Our target is the COR domain of the probable serine/threonine-protein kinase roco6, from Dictyostelium discoideum.

Target sequence: PELYLKLEKLIIKKRSTLVPPVLTWQSFSQMVLSNLDFHDEIHVKVATKALVPLGSISFFDEPGLDQYVFLDPQWLTGVFSSIITTKHKFIKDGVLKKSDLYQIWKPPHFIEDEGLHSLLINLLERFELMFPLDS

Starting minibinder: RPFEELSPEEQAEVDENRLFIIGAGPNKTPRQQTATLRRALGKFLAFQFVSAEKLEIHRRASARAIAGALPVDDLRATARRARAPR

Computed backbone of the complex, before any changes:
């Protein structure tokens, strides 16, 4: 209980210094183990998953989605909204070129990272907003 | 040039380079596109937040983000309809 409160405080502190508020699971777990008295990575994962429904963090413990941790769940809602907009010239007849994501998801609110782009595409597919057209 | 001779960037652009955005196909109005986004966001928010209080905070923030992504007239109408009881 006290350790989980310390974890939430660490997440909030790191969130304020990180743009975008995203870490790989490995970097996140190493940060937590270095700063707090968690026993191991499994213990960190259990605590992180307990914080997800409280709105403190987003983490999807599913194949293809578990490589990144999102320190600010509100940032993910921005990801969803960035895809559907009449202001984007990139979506024509419901189709978006994957390469155009580098123009939609650009600084300062995003970084160019193929691993992150792939995870975000998987996430949007998981929540039924998009699917790949090319096999 | 053969696919195997393309740079990694060129290969990514050719291979699996198109995505269909559900609800944004031809003949969808801006209102229909917004409804699809709200449904997807609603699923994410319900997955992410158990607390009704936190769910409402993030739902309002998400409505503002949607409003910022659409033309002003459509966004005001969409925001009012999203608050209407069902």
């Amino acid at each position: 209980p006290e350790l989980y409160l310390k974890l939430e405080k660490l997440i909030i502190k790191k969130r304020s210094t990180l743009v975008p508020p995203v870490l790989t699971w490995q970097s996140f777990s190493q940060m937590v183990l270095s700063n707090l008295d968690f026993h191991d990575e499994i213990h960190v994962k259990v605590a992180t998953k307990a914080l997800v429904p409280l709105g403190s963090i987003s983490f999807f413990d599913e194949p293809g989605l578990d490589q990144y941790v999102f320190l600010d769940p509100q940032w993910l809602t921005g990801v969803f909204s960035s895809i559907i907009t009449t202001k984007h010239k990139f979506i024509k007849d419901g189709v978006l070129k994957k390469s155009d994501l580098y123009q939609i998801w650009k600084p300062p609110h995003f970084i160019e990272d193929e691993g992150l782009h792939s995870l975000l595409i998987n996430l949007l597919e998981r929540f039924e907003l998009m699917f790949p057209l090319d096999s | 040039r053969p696919f195997e001779e393309l740079s990694p960037e060129e290969q990514a652009e050719v291979d699996e380079n198109r995505l269909f955005i559900i609800g944004a196909g031809p003949n969808k109005t801006p209102r229909q596109q917004t409804a699809t986004l709200r449904r997807a966001l609603g699923k994410f928010l319900a997955f992410q937040f158990v607390s009704a209080e936190k769910l409402e905070i993030h739902r309002r923030a998400s409505a503002r983000a949607i409003a910022g992504a659409l033309p002003v007239d459509d966004l005001r109408a969409t925001a009012r309809r999203a608050r209407a009881p069902r």

Every structure and outcome we discuss is computed, not measured.

## Trial 1: Positions 19 and 54

We begin with L19W, on the binder's strand, and K54T, in its third helix. The starting design has no reliable pose, so the old contacts are unknown. This variant is predicted to be better able to bind, and becomes our running best, the template.

Trp19 pairs its backbone with target Leu96, hydrogen-bonds to Glu125, and settles into a pocket including Leu101, Ile121 and Met130. Thr54 only grazes the target. Hydrophobic burial plausibly helps, though neither change is isolated.

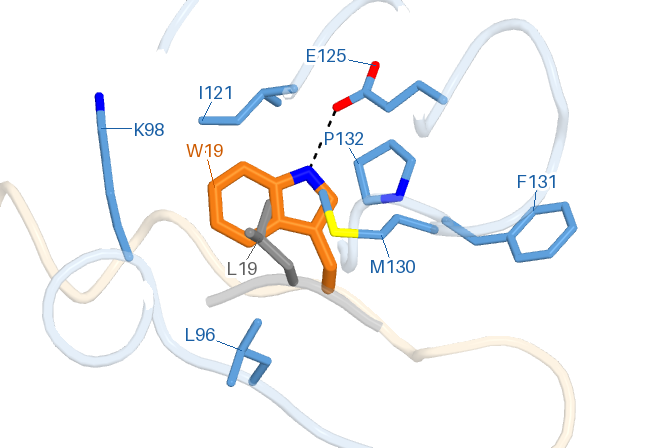
L19W beside target Leu96, Ile121 and Met130, with the old side chain gray, the new orange and target residues blue. The close-ups each come from a single predicted structure, whose polar contacts are dashed; only those that persist from model to model count as bonds in the text.

## Trial 2: Position 76

Next, R76V replaces a fourth-helix arginine that has no lasting target contact. Think of it as a slight downgrade to predicted binding. Val76 meets target Gly55, but the binder moves and its Leu41 leaves target Phe80, which may outweigh the gain.

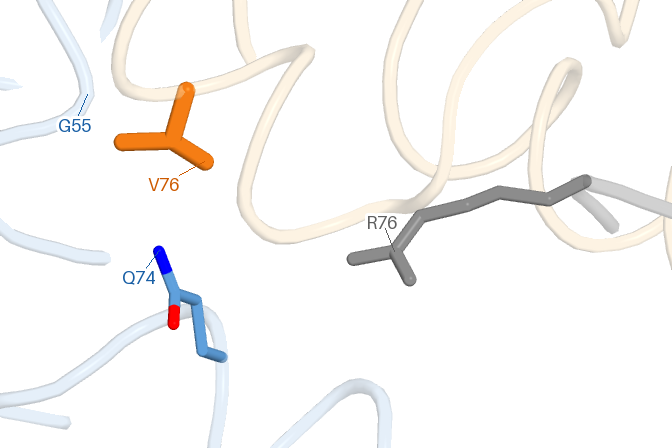
R76V near target Gly55 and Gln74, with the old binder overlaid on the new pose.

## Trial 3: Position 33

In the second helix, Q33K replaces a glutamine that brushes target Lys87. The modelled interface binds about the same, so the template stays. Lys33 rests against target Thr86, and contacts gained and lost elsewhere seem to cancel.

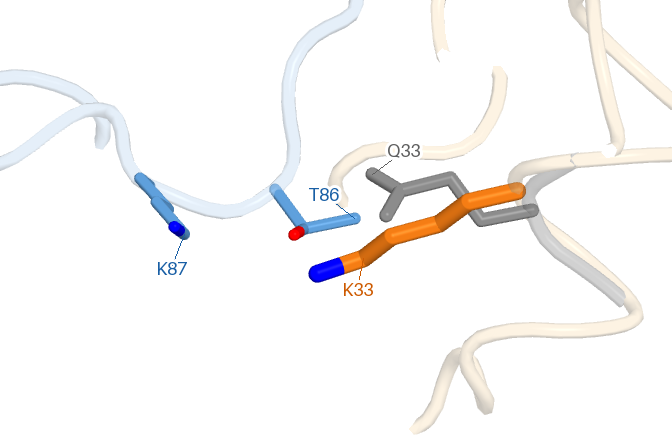
Q33K beside target Thr86 and Lys87.

## Trial 4: Position 19

Now W19K replaces the tryptophan in the target's Ile121 pocket. Given this change, the binder is expected to bind worse. No dependable pose emerges, presumably because a charged amine suits that greasy pocket poorly. We keep Trp19.

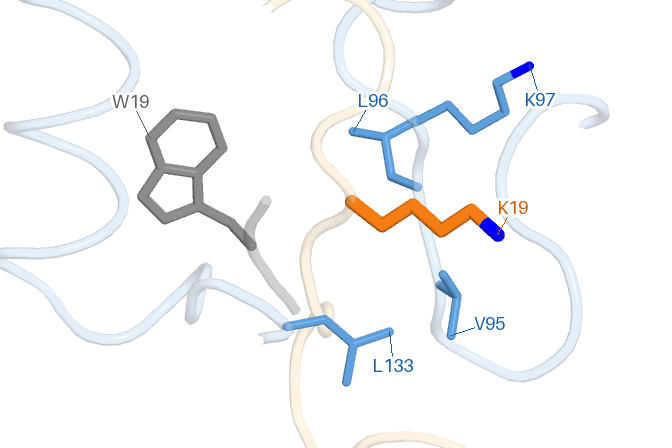
W19K near target Val95, Leu96, Lys97 and Leu133, with the old binder overlaid.

## Trial 5: Positions 19, 49 and 83

Here W19L changes that pocket residue, F49G removes a loop ring touching target Gly55, and R83L replaces an unengaged fourth-helix arginine. The variant is predicted to be about as able to bind, and is set aside.

Leu19 keeps much of the pocket, Gly49 skims target Pro53, and Leu83 finds target Pro73 and Gln74. New packing may offset what the rings provided.

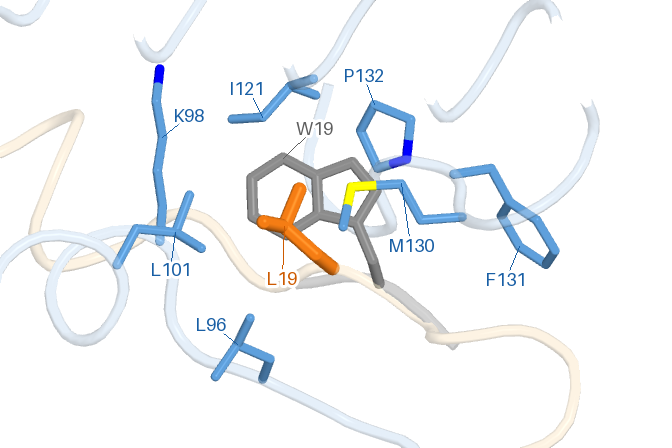
W19L among target Leu96, Leu101, Ile121 and Met130.

## Trial 6: Positions 21 and 24

I21T alters a strand residue lying against target Ile91, Leu96 and Met130, while A24R alters a loop alanine grazing target Asp93. Think of the pair as a probable downgrade to predicted binding.

Thr21 hydrogen-bonds to target Gly94 but gives up Ile91 and Met130, and Arg24 finds no steady partner. In this pose, lost hydrophobic contact may be the cost.

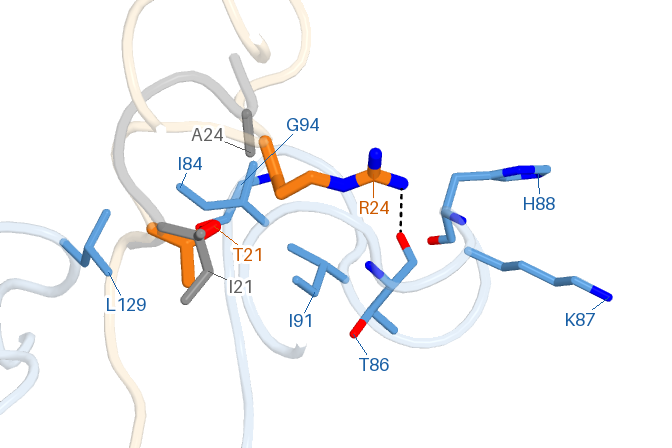
I21T and A24R near target Ile84, Ile91, Gly94 and Leu129.

## Trial 7: Four positions

W19F changes the pocket tryptophan, and I22N a strand residue touching target Leu129 and Phe131. Alongside come second-helix L37M and loop A69S, whose old residues touch target Ile84 and Thr85 respectively. The modelled interface binds worse.

Phe19 loses target Leu101 and Glu125. The other three keep their partners, with Asn22 and Ser69 adding hydrogen bonds and Met37 reaching target Leu129. Looser pocket packing or burying polar Asn22 could be responsible, but we cannot separate the changes.

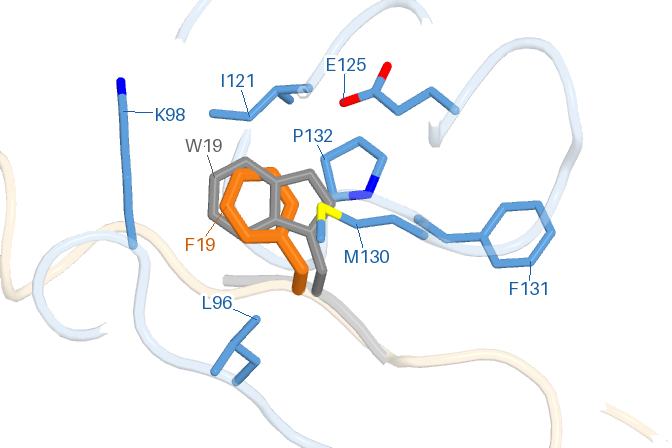
W19F among target Ile121, Glu125, Met130 and Phe131.

## Trial 8: Positions 26 and 71

P26Y and P71S replace loop prolines, the first brushing target Asp93, the second without a regular partner. Given both, the binder is expected to bind much as before, so neither is kept. Tyr26 meets target Lys92 and Ser71 skims target Gln74, but the binder's strand sheds some packing, perhaps evening things out.

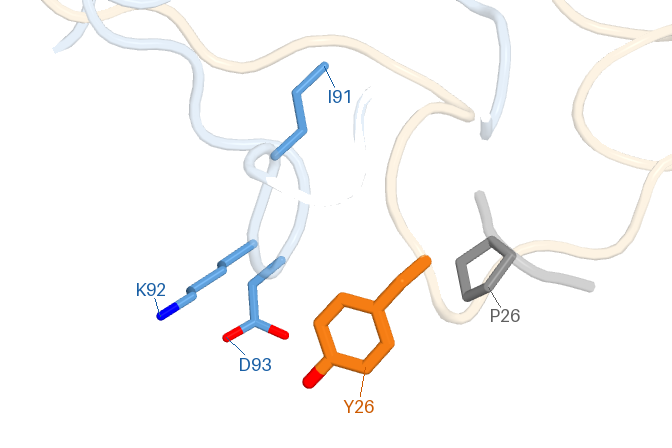
P26Y near target Ile91, Lys92 and Asp93, with the old binder overlaid.

## Trial 9: Positions 19, 21 and 24

Now we combine W19L, I21T and A24R. Recall that Trp19 fills the pocket, Ile21 lies against target Ile91, and Ala24 grazes target Asp93. This variant is predicted to be better able to bind, and becomes the template.

The strand changes partners: Leu19 pairs backbones with target Leu133, and Thr21 with target Phe131, which Arg24 also touches. Only W19L separates this from trial 6, so removing tryptophan may free the strand to settle where Thr21 and Arg24 fit.

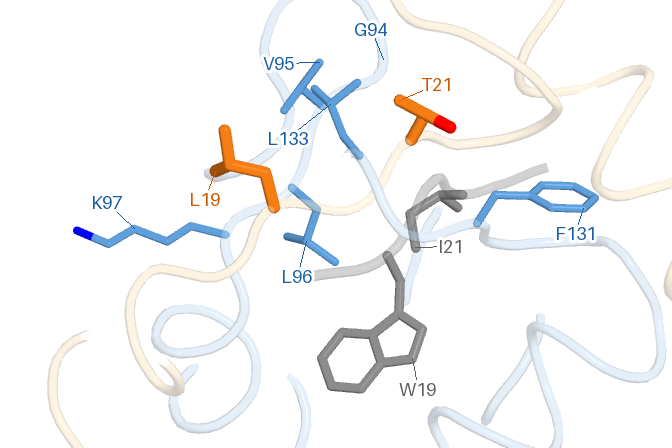
W19L and I21T near target Val95, Phe131 and Leu133, with the old binder overlaid.

## Trial 10: Across the binder

Take D15E, F49G, T54K and R83L together. First-helix Asp15 forms a salt bridge with target Lys98, Phe49 touches target Gly55, and binder Thr54 and Arg83 lack stable contacts. Think of this set as an upgrade to predicted binding; all four carry forward.

Glu15 keeps the bridge without sitting close to target Glu114, and Leu83 covers target Pro73 and Gln74. Binder Gly49 makes scant contact and Lys54 nothing lasting. Less repulsion and added packing may both contribute.

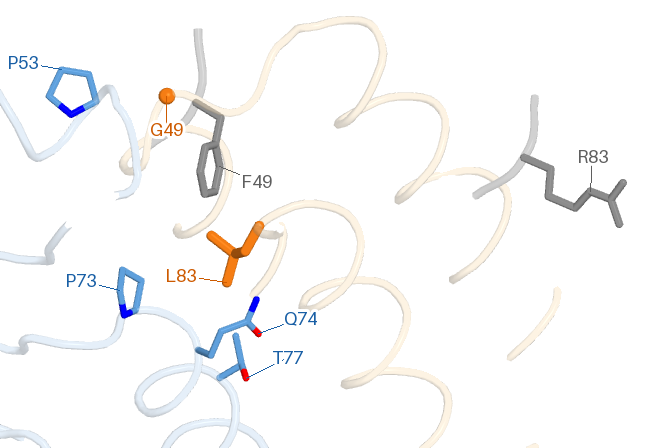
R83L and F49G near target Pro53, Pro73 and Gln74, with the old binder overlaid.

## Trial 11: Positions 22 and 83

I22Q replaces an isoleucine now nestled against target Ile84 and Ile91, and L83Q the leucine on target Pro73 and Gln74. The modelled interface binds far worse.

Gln22 switches to target Leu129, Gln83 disengages, and backbone bonds to target Lys98 and Ser99 disappear. Polar amides probably cannot replace the hydrophobic packing, though either change could dominate.

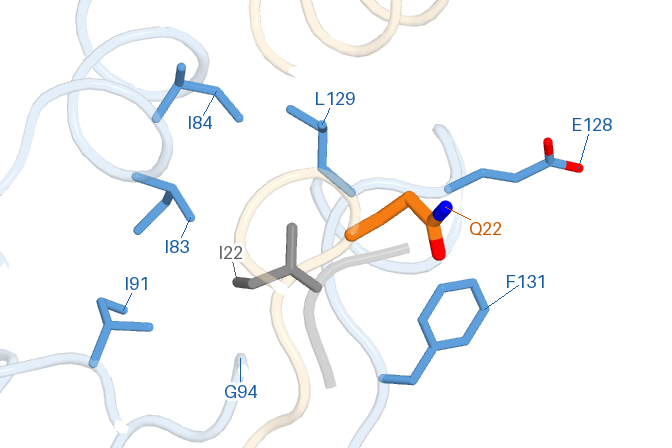
I22Q among target Ile84, Ile91, Gly94 and Leu129.

## Trial 12: Position 76

We return to R76V, with the arginine now hydrogen-bonding to target Gln74 and Thr77. Given valine, the binder is expected to bind about the same, and the template stands. Val76 retains only a contact with target Ser81. Perhaps the lost hydrogen bonds are worth little in competition with water.

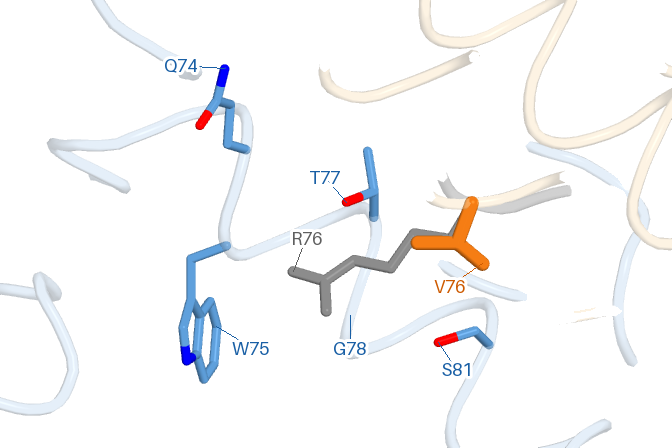
R76V beside target Gln74, Thr77 and Ser81.

## Trial 13: Position 84

A84N changes a residue in the binder's tail that just reaches target Gln74. The variant is predicted to be better able to bind, and we carry it forward. Asn84 still only brushes that glutamine, so its contacts do not explain the gain.

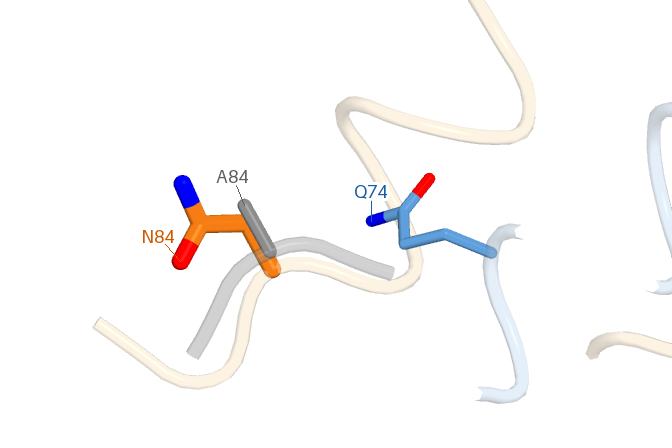
A84N beside target Gln74.

## Trial 14: Position 38

R38A trims a second-helix arginine with no persistent target contact. Think of it as a slight upgrade to predicted binding, which we keep. Ala38 has no steady partner either, so any effect seems indirect; nearby, binder Ala40 gains target Phe127 and binder Phe44 gains target Pro73.

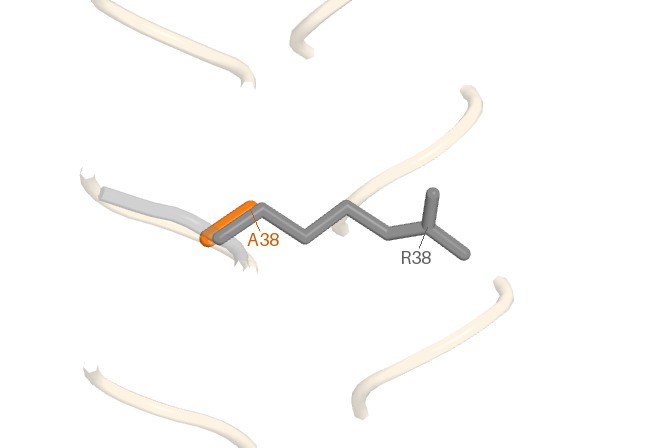
R38A, with no target residue close enough to draw.

## What the predictions favor

The best design carries D15E, I21T, A24R, R38A, F49G, R83L and A84N, and is predicted to bind far better than the start.

Its sequence: RPFEELSPEEQAEVEENRLFTIGRGPNKTPRQQTATLARALGKFLAFQGVSAEKLEIHRRASARAIAGALPVDDLRATARRALNPR

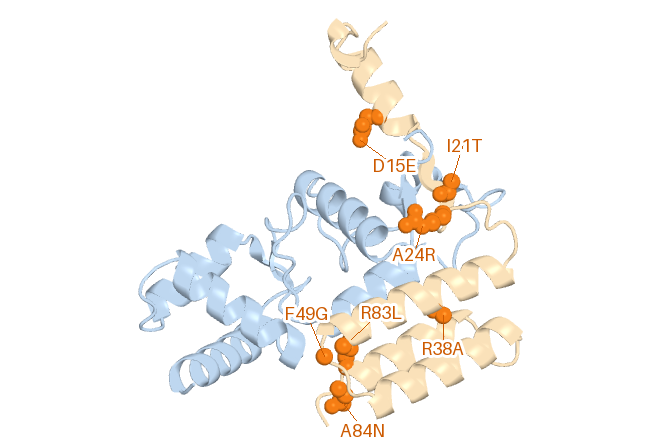
The whole complex, with the target pale blue, the binder pale orange and side chains differing from the start as orange spheres.

So what does this target want? The predictions favor a binder strand, residues 19 to 22, whose backbone pairs with target Gly94 and Leu96 on one side and Phe131 and Leu133 on the other. They favor hydrophobic side chains along it: Leu19 against target Val95, Ile22 against target Ile84 and Ile91, and Phe20 in the pocket Trp19 once occupied.

On the binder's helices, nonpolar Leu37, Leu41 and Phe44 cover target Phe80, and Leu83 covers target Pro73. Complementary charges join binder Glu15 to target Lys98, and binder Arg24 and Lys43 to target Glu128. Several of these positions are never varied, so their roles rest on modelled contacts alone.

The predictions disfavor lysine at binder position 19 and, judging from combined changes, polar amides at 22 and possibly 83. They also caution against judging a strand change apart from its neighbors.